A methionine lies at the heart of this site, its flexible, oily side chain flanked by a lysine and a histidine on a helical surface. The target is a four-helix bundle copper-binding protein from an unclassified Bdellovibrio, possibly one domain of the full protein, and its partner is a 73-residue minibinder. All structures and binding changes here are computed, not measured.

Target: MASNSVQDSETAKCIKACMNCTKACMEALHYLLQQGVSGKNVSVLQMCAEACQLSSKMMLAELEFHHQACELSFELSTACAAICASYDDPLMQRCAEACRHCSETCRGMAGMTVHMKGTAKDLRSTLPSTRL

Starting binder: ESLWERLDRFLDDLGASEEERRAVRREVRRLLRGYEDEDEDFKEMAAYMAVQAVLPGVSLARLLRAFARHFFR

Predicted structure:
Amino acid sequence: MASNSVQDSETAKCIKACMNCTKACMEALHYLLQQGVSGKNVSVLQMCAEACQLSSKMMLAELEFHHQACELSFELSTACAAICASYDDPLMQRCAEACRHCSETCRGMAGMTVHMKGTAKDLRSTLPSTRL
Amino acid sequence: ESLWERLDRFLDDLGASEEERRAVRREVRRLLRGYEDEDEDFKEMAAYMAVQAVLPGVSLARLLRAFARHFFR
Repeated sequence: MASNSVQDSETAKCIKACMNCTKACMEALHYLLQQGVSGKNVSVLQMCAEACQLSSKMMLAELEFHHQACELSFELSTACAAICASYDDPLMQRCAEACRHCSETCRGMAGMTVHMKGTAKDLRSTLPSTRL
Repeated sequence: ESLWERLDRFLDDLGASEEERRAVRREVRRLLRGYEDEDEDFKEMAAYMAVQAVLPGVSLARLLRAFARHFFR
């Protein structure tokens, strides 16, 4: 059968949202660094930009792993939206909105067998490389 | 000012060779195939991604500073 046009449309929306979120997080990061802000919140902005960029790259290249990348982007953009919303600045508020939109589209693209809300513990608690 | 003019100035800041400039322009065109009608933020991120792919030796800090100069609001 022919490609499902709804799926293609949803992927295109997610690509656009991830690209926009990436740029918004880069702008927010640049703004906060100019203000001398450092710490964990700055690191989350950095990681969100990187994750959303990865998700957009995977979807643009039509790689099957984009569902897993979008799961990470969903979590990071959700956290970034909250961080950005805590600042009383129009640039940061626009970033919060871009992150919320990215979070919504990435949630829809996340893998079908995501067990984060199921019975399994998070992946860190099951990884053998460190004693969690 | 067009995407290509801003890209040229971005590449100037990064010291790109003429060969590297040609490769970046090819990669931007490749990434934008099927997305030519997208907004400027989308196209600007495609340009950023193209530069990362063609000039992998440029540090993230240098890349971000140059990108901010020519593409941030």

The binder faces that methionine, target M26, with its third and fourth helices. Each candidate is built from, and compared with, the best design so far, which we call the template.

## Candidate 1: positions 60, 64 and 71

We begin with L60->I, L64->A and F71->L in the binder's fourth helix. L60 grazes target E50, L64 rests on target M26, and F71 makes a backbone hydrogen bond to target K23. If we introduce all three, what we see is much looser predicted binding. No reliable pose emerges. Shortening L64 may uncover M26, but the mutations cannot be judged separately.

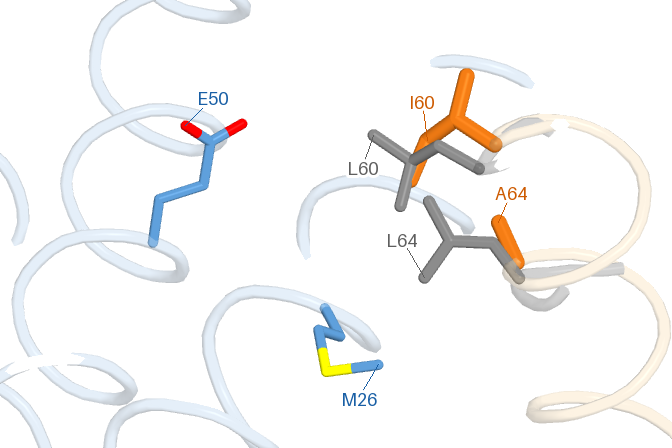
L60->I and L64->A are overlaid on the earlier pose near target M26 and E50, with old side chains gray, new ones orange and target residues blue. Here and below, any dashes link polar atoms that lie close in one sampled model; a bond that most other predictions lack is treated as absent in the text.

## Candidate 2: position 72

F72->R replaces a ring near the binder's end that lies against target K23, M26, E27 and H30. Applied to the template, it strongly disfavors predicted binding. The complex has no dependable pose. Arginine could in principle pair with E27, but its positive charge may be unwelcome beside K23.

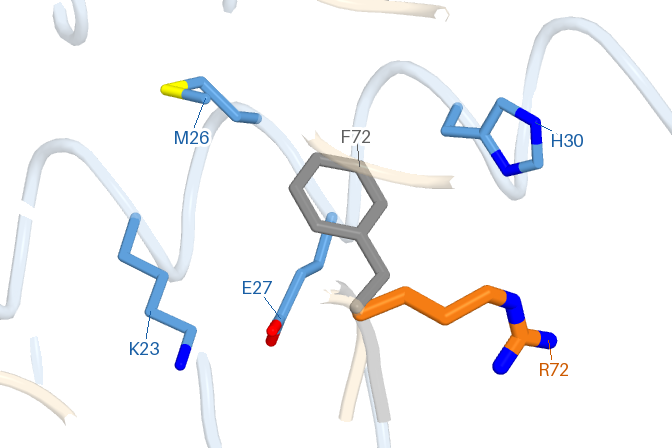
F72->R is shown with target K23, M26, E27 and H30.

## Candidate 3: positions 49, 68 and 72

Here we combine M49->K, A68->I and F72->M. Binder M49 touches target M19, Q53 and K57, A68 meets target H30, and F72 covers the patch just described. This variant probably binds much worse. Its placement is uncertain, but a lysine beside target K57 and extra bulk against H30 are both plausible causes.

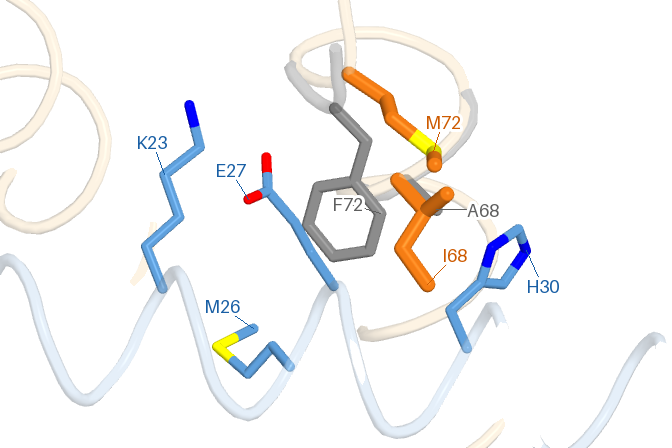
F72->M and A68->I are overlaid on the earlier pose near target K23, M26, E27 and H30.

## Candidate 4: position 45

M45->W changes a central residue of the binder's third helix, which contacts target M19, T22, K23 and M26. Its predicted effect on binding is strongly negative. No convincing pose is found. The large, rigid indole probably cannot fit into the space that a flexible methionine occupies.

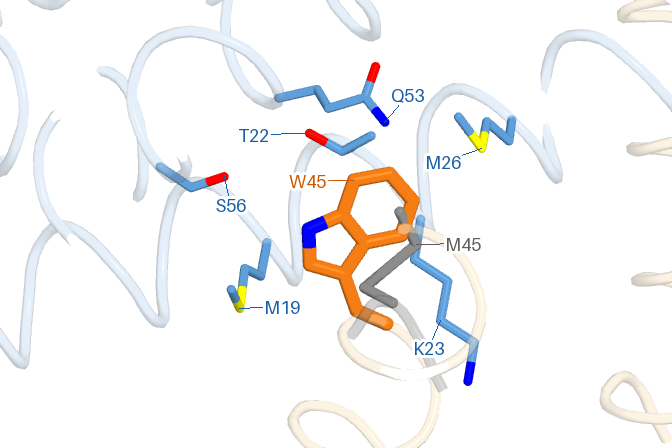
M45->W is shown with target M19, T22, K23, M26, Q53 and S56.

## Candidate 5: position 45

M45->A changes the same methionine, still set against target M19, T22, K23 and M26. It improves predicted binding. Alanine touches only M19 and T22, while binder E44 and F67 now pack against K23. Hydrogen bonds from binder Q52 to target Q53 and from F71 to K23 disappear, as does a like-charge encounter between binder R73 and K23.

Together with the tryptophan result, this suggests a cramped position where a small side chain lets the surrounding helices settle. M45->A enters the template.

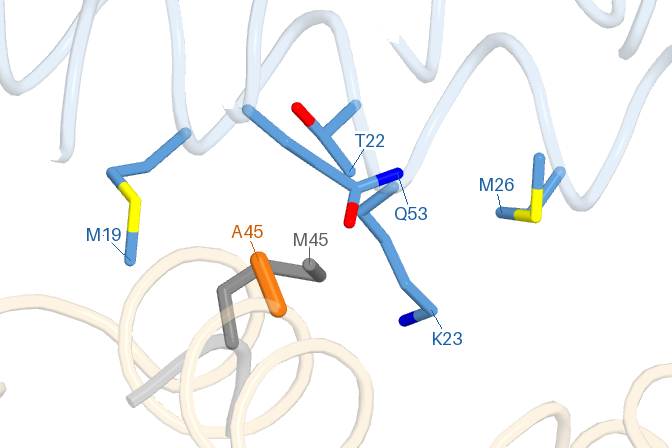
M45->A is shown with target M19, T22, K23, M26 and Q53.

## Candidate 6: position 42

F42->L replaces a binder ring that lies across target I15, K16 and M19. If we introduce it, the model shows much looser binding. Leucine retains K16 and M19 but no longer reaches I15. Binder E38 also loses its packing and salt bridge with K16, and A45 leaves target T22. Hydrophobicity alone seems insufficient here.

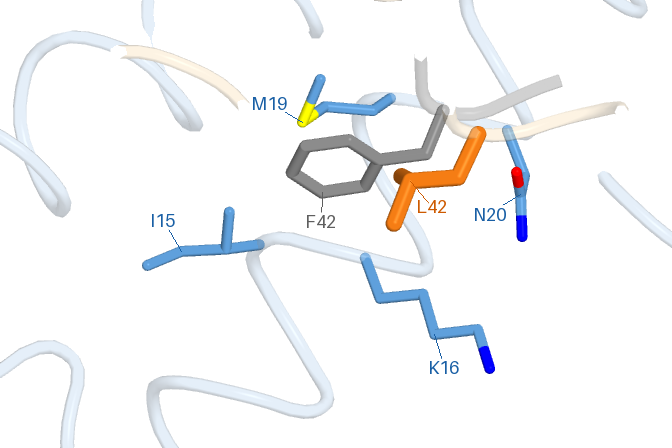
F42->L is shown with target I15, K16, M19 and N20.

## Candidate 7: position 42

F42->I puts a different branched side chain in place of the ring on target I15, K16 and M19. Applied to the template, it strongly disfavors computed binding. Isoleucine touches K16, M19 and N20, and binder A45 again leaves T22. Both replacements miss I15, which suggests that this patch needs the reach and flat face of phenylalanine.

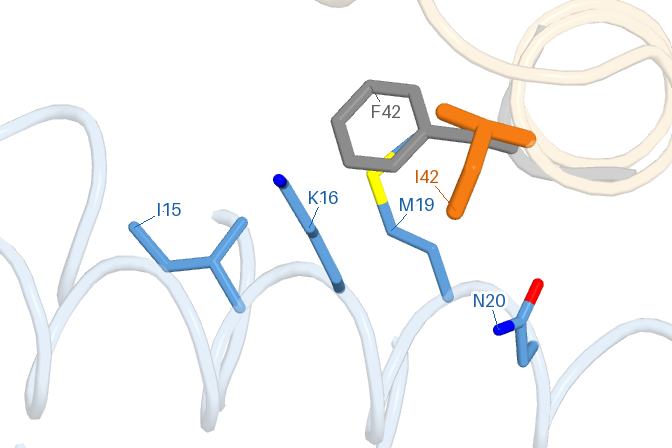
F42->I is shown with target I15, K16, M19 and N20.

## Candidate 8: position 72

F72->S removes the ring that contacts target K23, M26, E27 and H30. The variant is expected to bind about equally well. Serine only brushes E27, and packing of binder E38 on K16 and A45 on T22 lapses. Despite its broad contact, the ring appears dispensable in this template, so the earlier arginine result may reflect what was added more than what was removed. We keep F72.

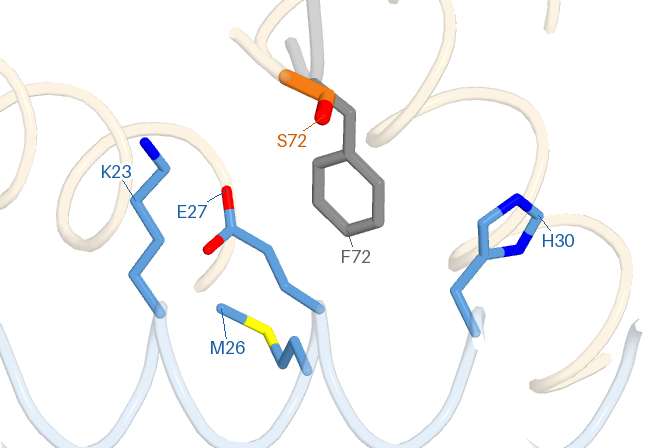
F72->S is shown with target K23, M26, E27 and H30.

## Candidate 9: position 48

Y48->T alters a binder tyrosine that rests against target M26 and Q53. The computed effect on binding is strongly negative. No trustworthy pose remains. Aromatic rings pack well against methionine, and threonine is probably too short to bridge these residues, besides being less suited to a helix.

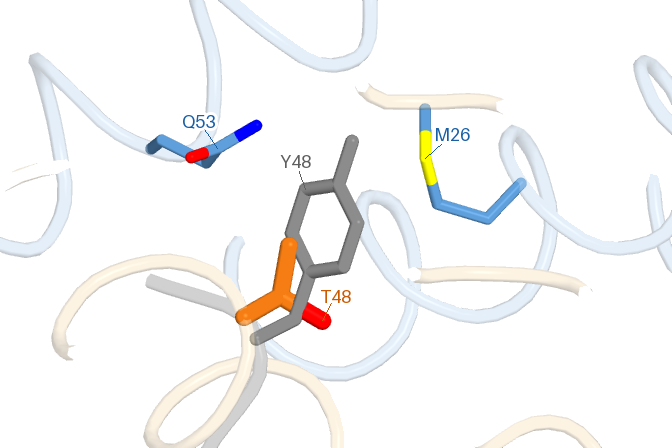
Y48->T is overlaid on the earlier pose near target M26 and Q53.

## Candidate 10: positions 39, 42 and 60

Next come D39->E, F42->L and L60->A. Binder D39 skims target N20, F42 covers I15, K16 and M19, and binder L60 now leans on target Q46. The combination greatly weakens predicted binding and leaves the pose unresolved. F42->L is costly by itself and could account for this, so we learn little about its companions.

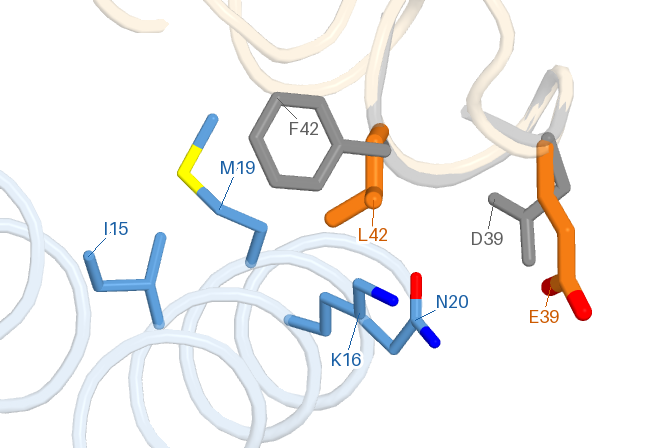
F42->L and D39->E are overlaid on the earlier pose near target I15, K16, M19 and N20.

## Candidate 11: position 68

A68->Y enlarges the binder residue that meets target H30. If we introduce it, we see far looser binding in the prediction. Tyrosine still touches H30, but binder L64 loses H30, F67 loses K23, and A45 loses T22. The ring may act as a wedge, keeping its own contact while lifting its neighbors away.

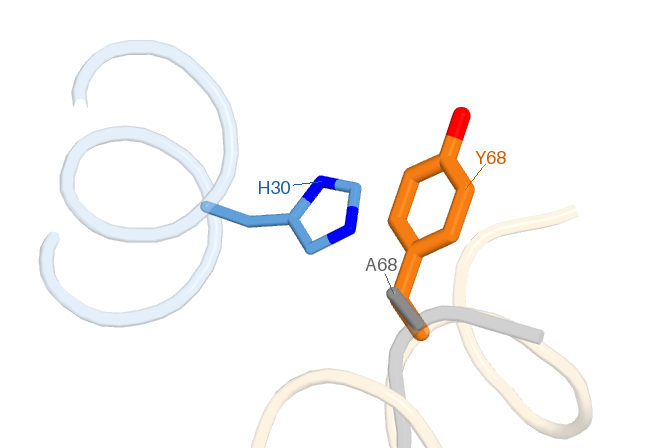
A68->Y is shown with target H30.

## Candidate 12: positions 38, 44 and 72

This candidate carries E38->D, E44->Q and F72->N. Binder E38 and E44 pack against and form salt bridges with target K16 and K23, respectively, while F72 spans K23, M26, E27 and H30. Applied to the template, the set disfavors predicted binding.

D38 preserves its interactions, Q44 keeps its packing without the salt bridge, and N72 makes no lasting contact. Binder Q52 regains its hydrogen bond to Q53, but Y48 leaves Q53 and A45 leaves T22. Several modest losses may add up, though none is isolated.

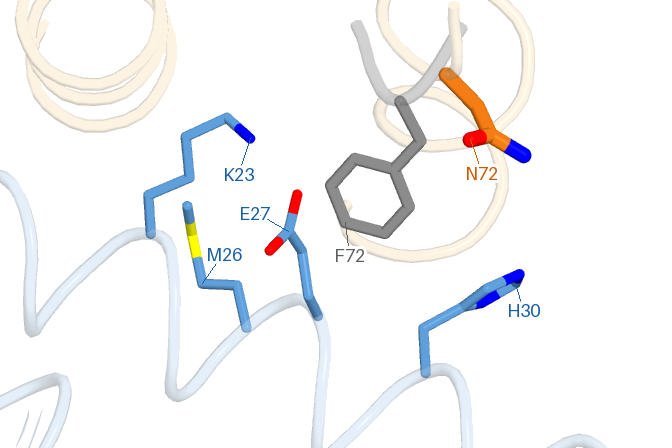
F72->N is shown with target K23, M26, E27 and H30.

## Candidate 13: position 46

A46->F puts a ring at a binder position that only just reaches target M19. The variant likely binds much worse. The model cannot place it with confidence. Light contact need not mean spare room: phenylalanine may collide with the target or disturb the binder's own packing.

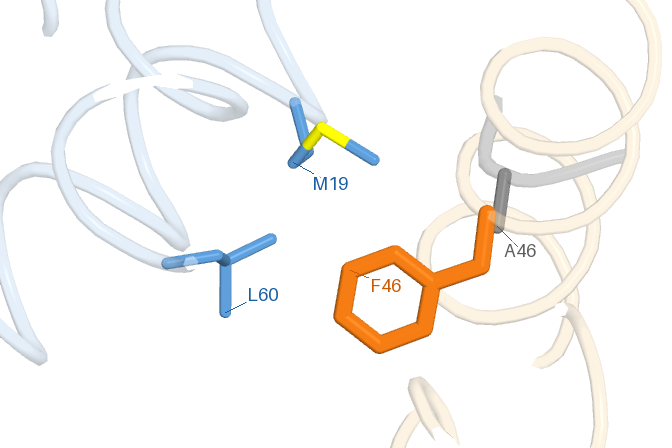
A46->F is shown with target M19 and L60.

## Candidate 14: positions 31, 41 and 48

Now we apply L31->I, D41->Q and Y48->H. Binder L31 grazes target L60, D41 packs against target K23 and forms a salt bridge with it, and Y48 contacts M26 and Q53. Their joint effect on modelled binding is strongly negative. There is no reliable pose to inspect. Glutamine gives up the charge and histidine is smaller and more polar than tyrosine, so either could contribute.

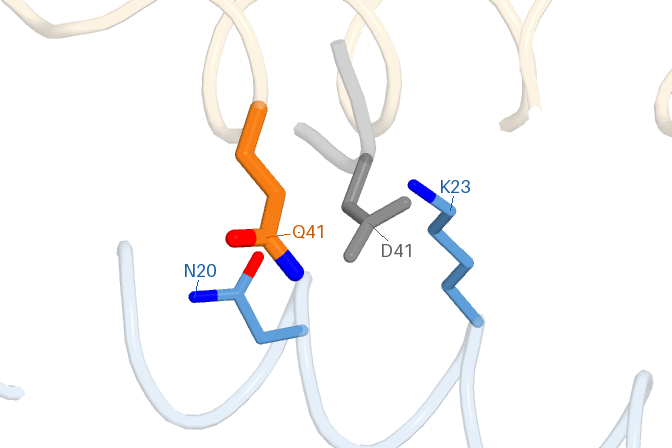
D41->Q is shown with target N20 and K23.

## Candidate 15: position 60

L60->E places a charge where the binder's leucine leans on target Q46. It improves computed binding. Glutamate forms a hydrogen bond with Q46, although it also comes close to the negative charge of target E50. A polar partner may suit this edge of the site well enough to outweigh the repulsion. L60->E joins M45->A in the template.

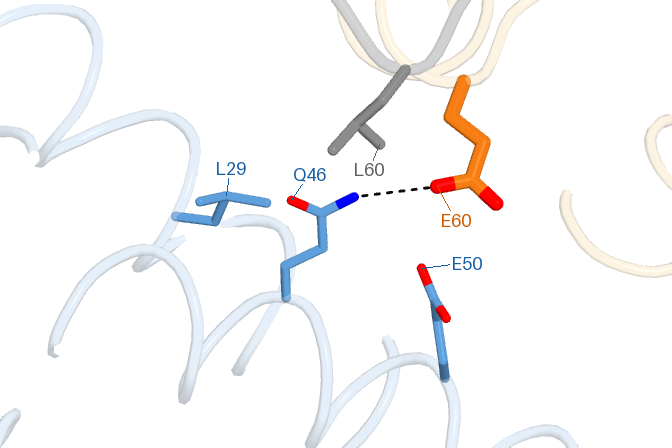
L60->E is shown with target L29, Q46 and E50.

## Candidate 16: position 33

R33->W changes a binder loop residue with no consistent target contact. If we introduce it, predicted binding holds steady. Tryptophan picks up target M1, but a chain end is often mobile and probably offers little anchorage. The template keeps R33.

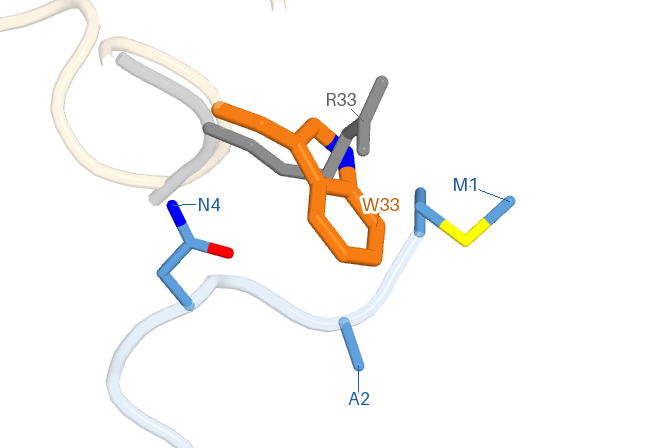
R33->W is shown with target M1, A2 and N4.

## Candidate 17: positions 24, 44 and 52

Here the mutations are V24->A, E44->A and Q52->S. Binder V24 has no regular target contact, E44 packs against K23 and forms a salt bridge with it, and Q52 lightly touches Q53 and K57. Applied to the template, the trio favors predicted binding.

A44 still packs against K23, while A24 and S52 make no persistent contact. These contacts do not explain the gain, and no single mutation can take the credit. The salt bridge from position 44 does appear expendable, perhaps because binder D41 also pairs with K23. All three are carried forward.

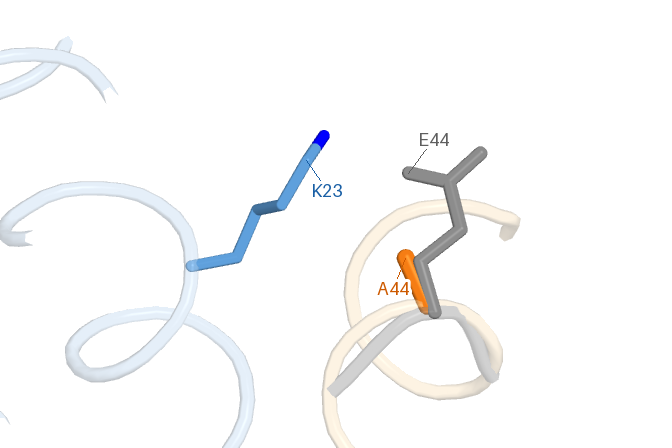
E44->A is shown with target K23.

## Candidate 18: positions 39, 42 and 64

This candidate combines D39->E, F42->G and L64->R. Binder D39 skims target N20, F42 covers I15, K16 and M19 and makes a backbone hydrogen bond to N20, and L64 rests on M26 and L29. The variant is expected to bind far worse. It has no credible pose. Glycine removes the ring and can loosen a helix, while arginine brings charge to an oily patch, so both are suspects.

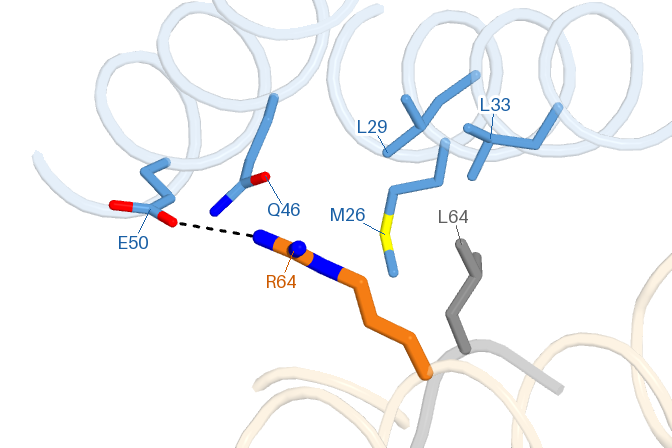
L64->R is shown with target M26, L29, L33, Q46 and E50.

## What the target wants

The best design is candidate 17, which carries V24->A, E44->A, M45->A, Q52->S and L60->E. It is predicted to bind far better than the starting binder, with a confidently modelled interface.

Final binder: ESLWERLDRFLDDLGASEEERRAARREVRRLLRGYEDEDEDFKAAAAYMAVSAVLPGVSEARLLRAFARHFFR

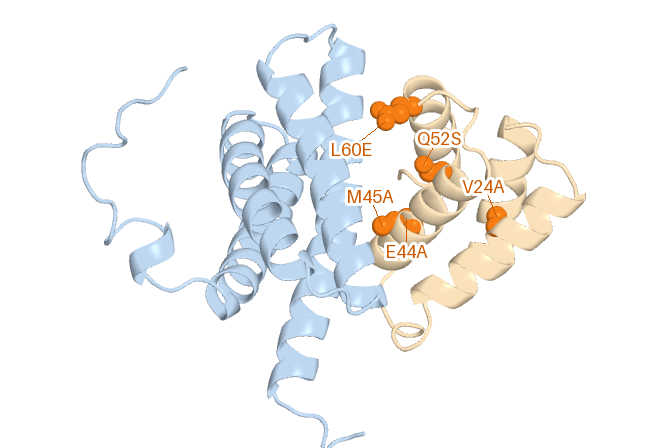
The final complex has the target in pale blue, the binder in pale orange and the side chains that differ from the start as orange spheres.

The predictions favor aromatic rings at binder positions 42 and 48: phenylalanine across target I15, K16 and M19, and tyrosine against M26 and Q53. Binder Y35, M49, L64 and F67 extend this largely hydrophobic contact, although none is tested alone. Between and beside these larger residues, the models prefer alanine at 45, 46 and 68, where the target seems to approach too closely for a ring.

Around the rim, the favored design pairs binder E38 and D41 with target K16 and K23, and does without an acid at 44. Glutamate is preferred to leucine at binder position 60, though its hydrogen bond to Q46 is not evident in the final model. Position 72 accepts phenylalanine or serine.

The changes to avoid, according to these predictions, are trading the rings at 42 and 48 for smaller side chains, placing bulky aromatics at 45, 46 or 68, and putting arginine at 72 beside target K23.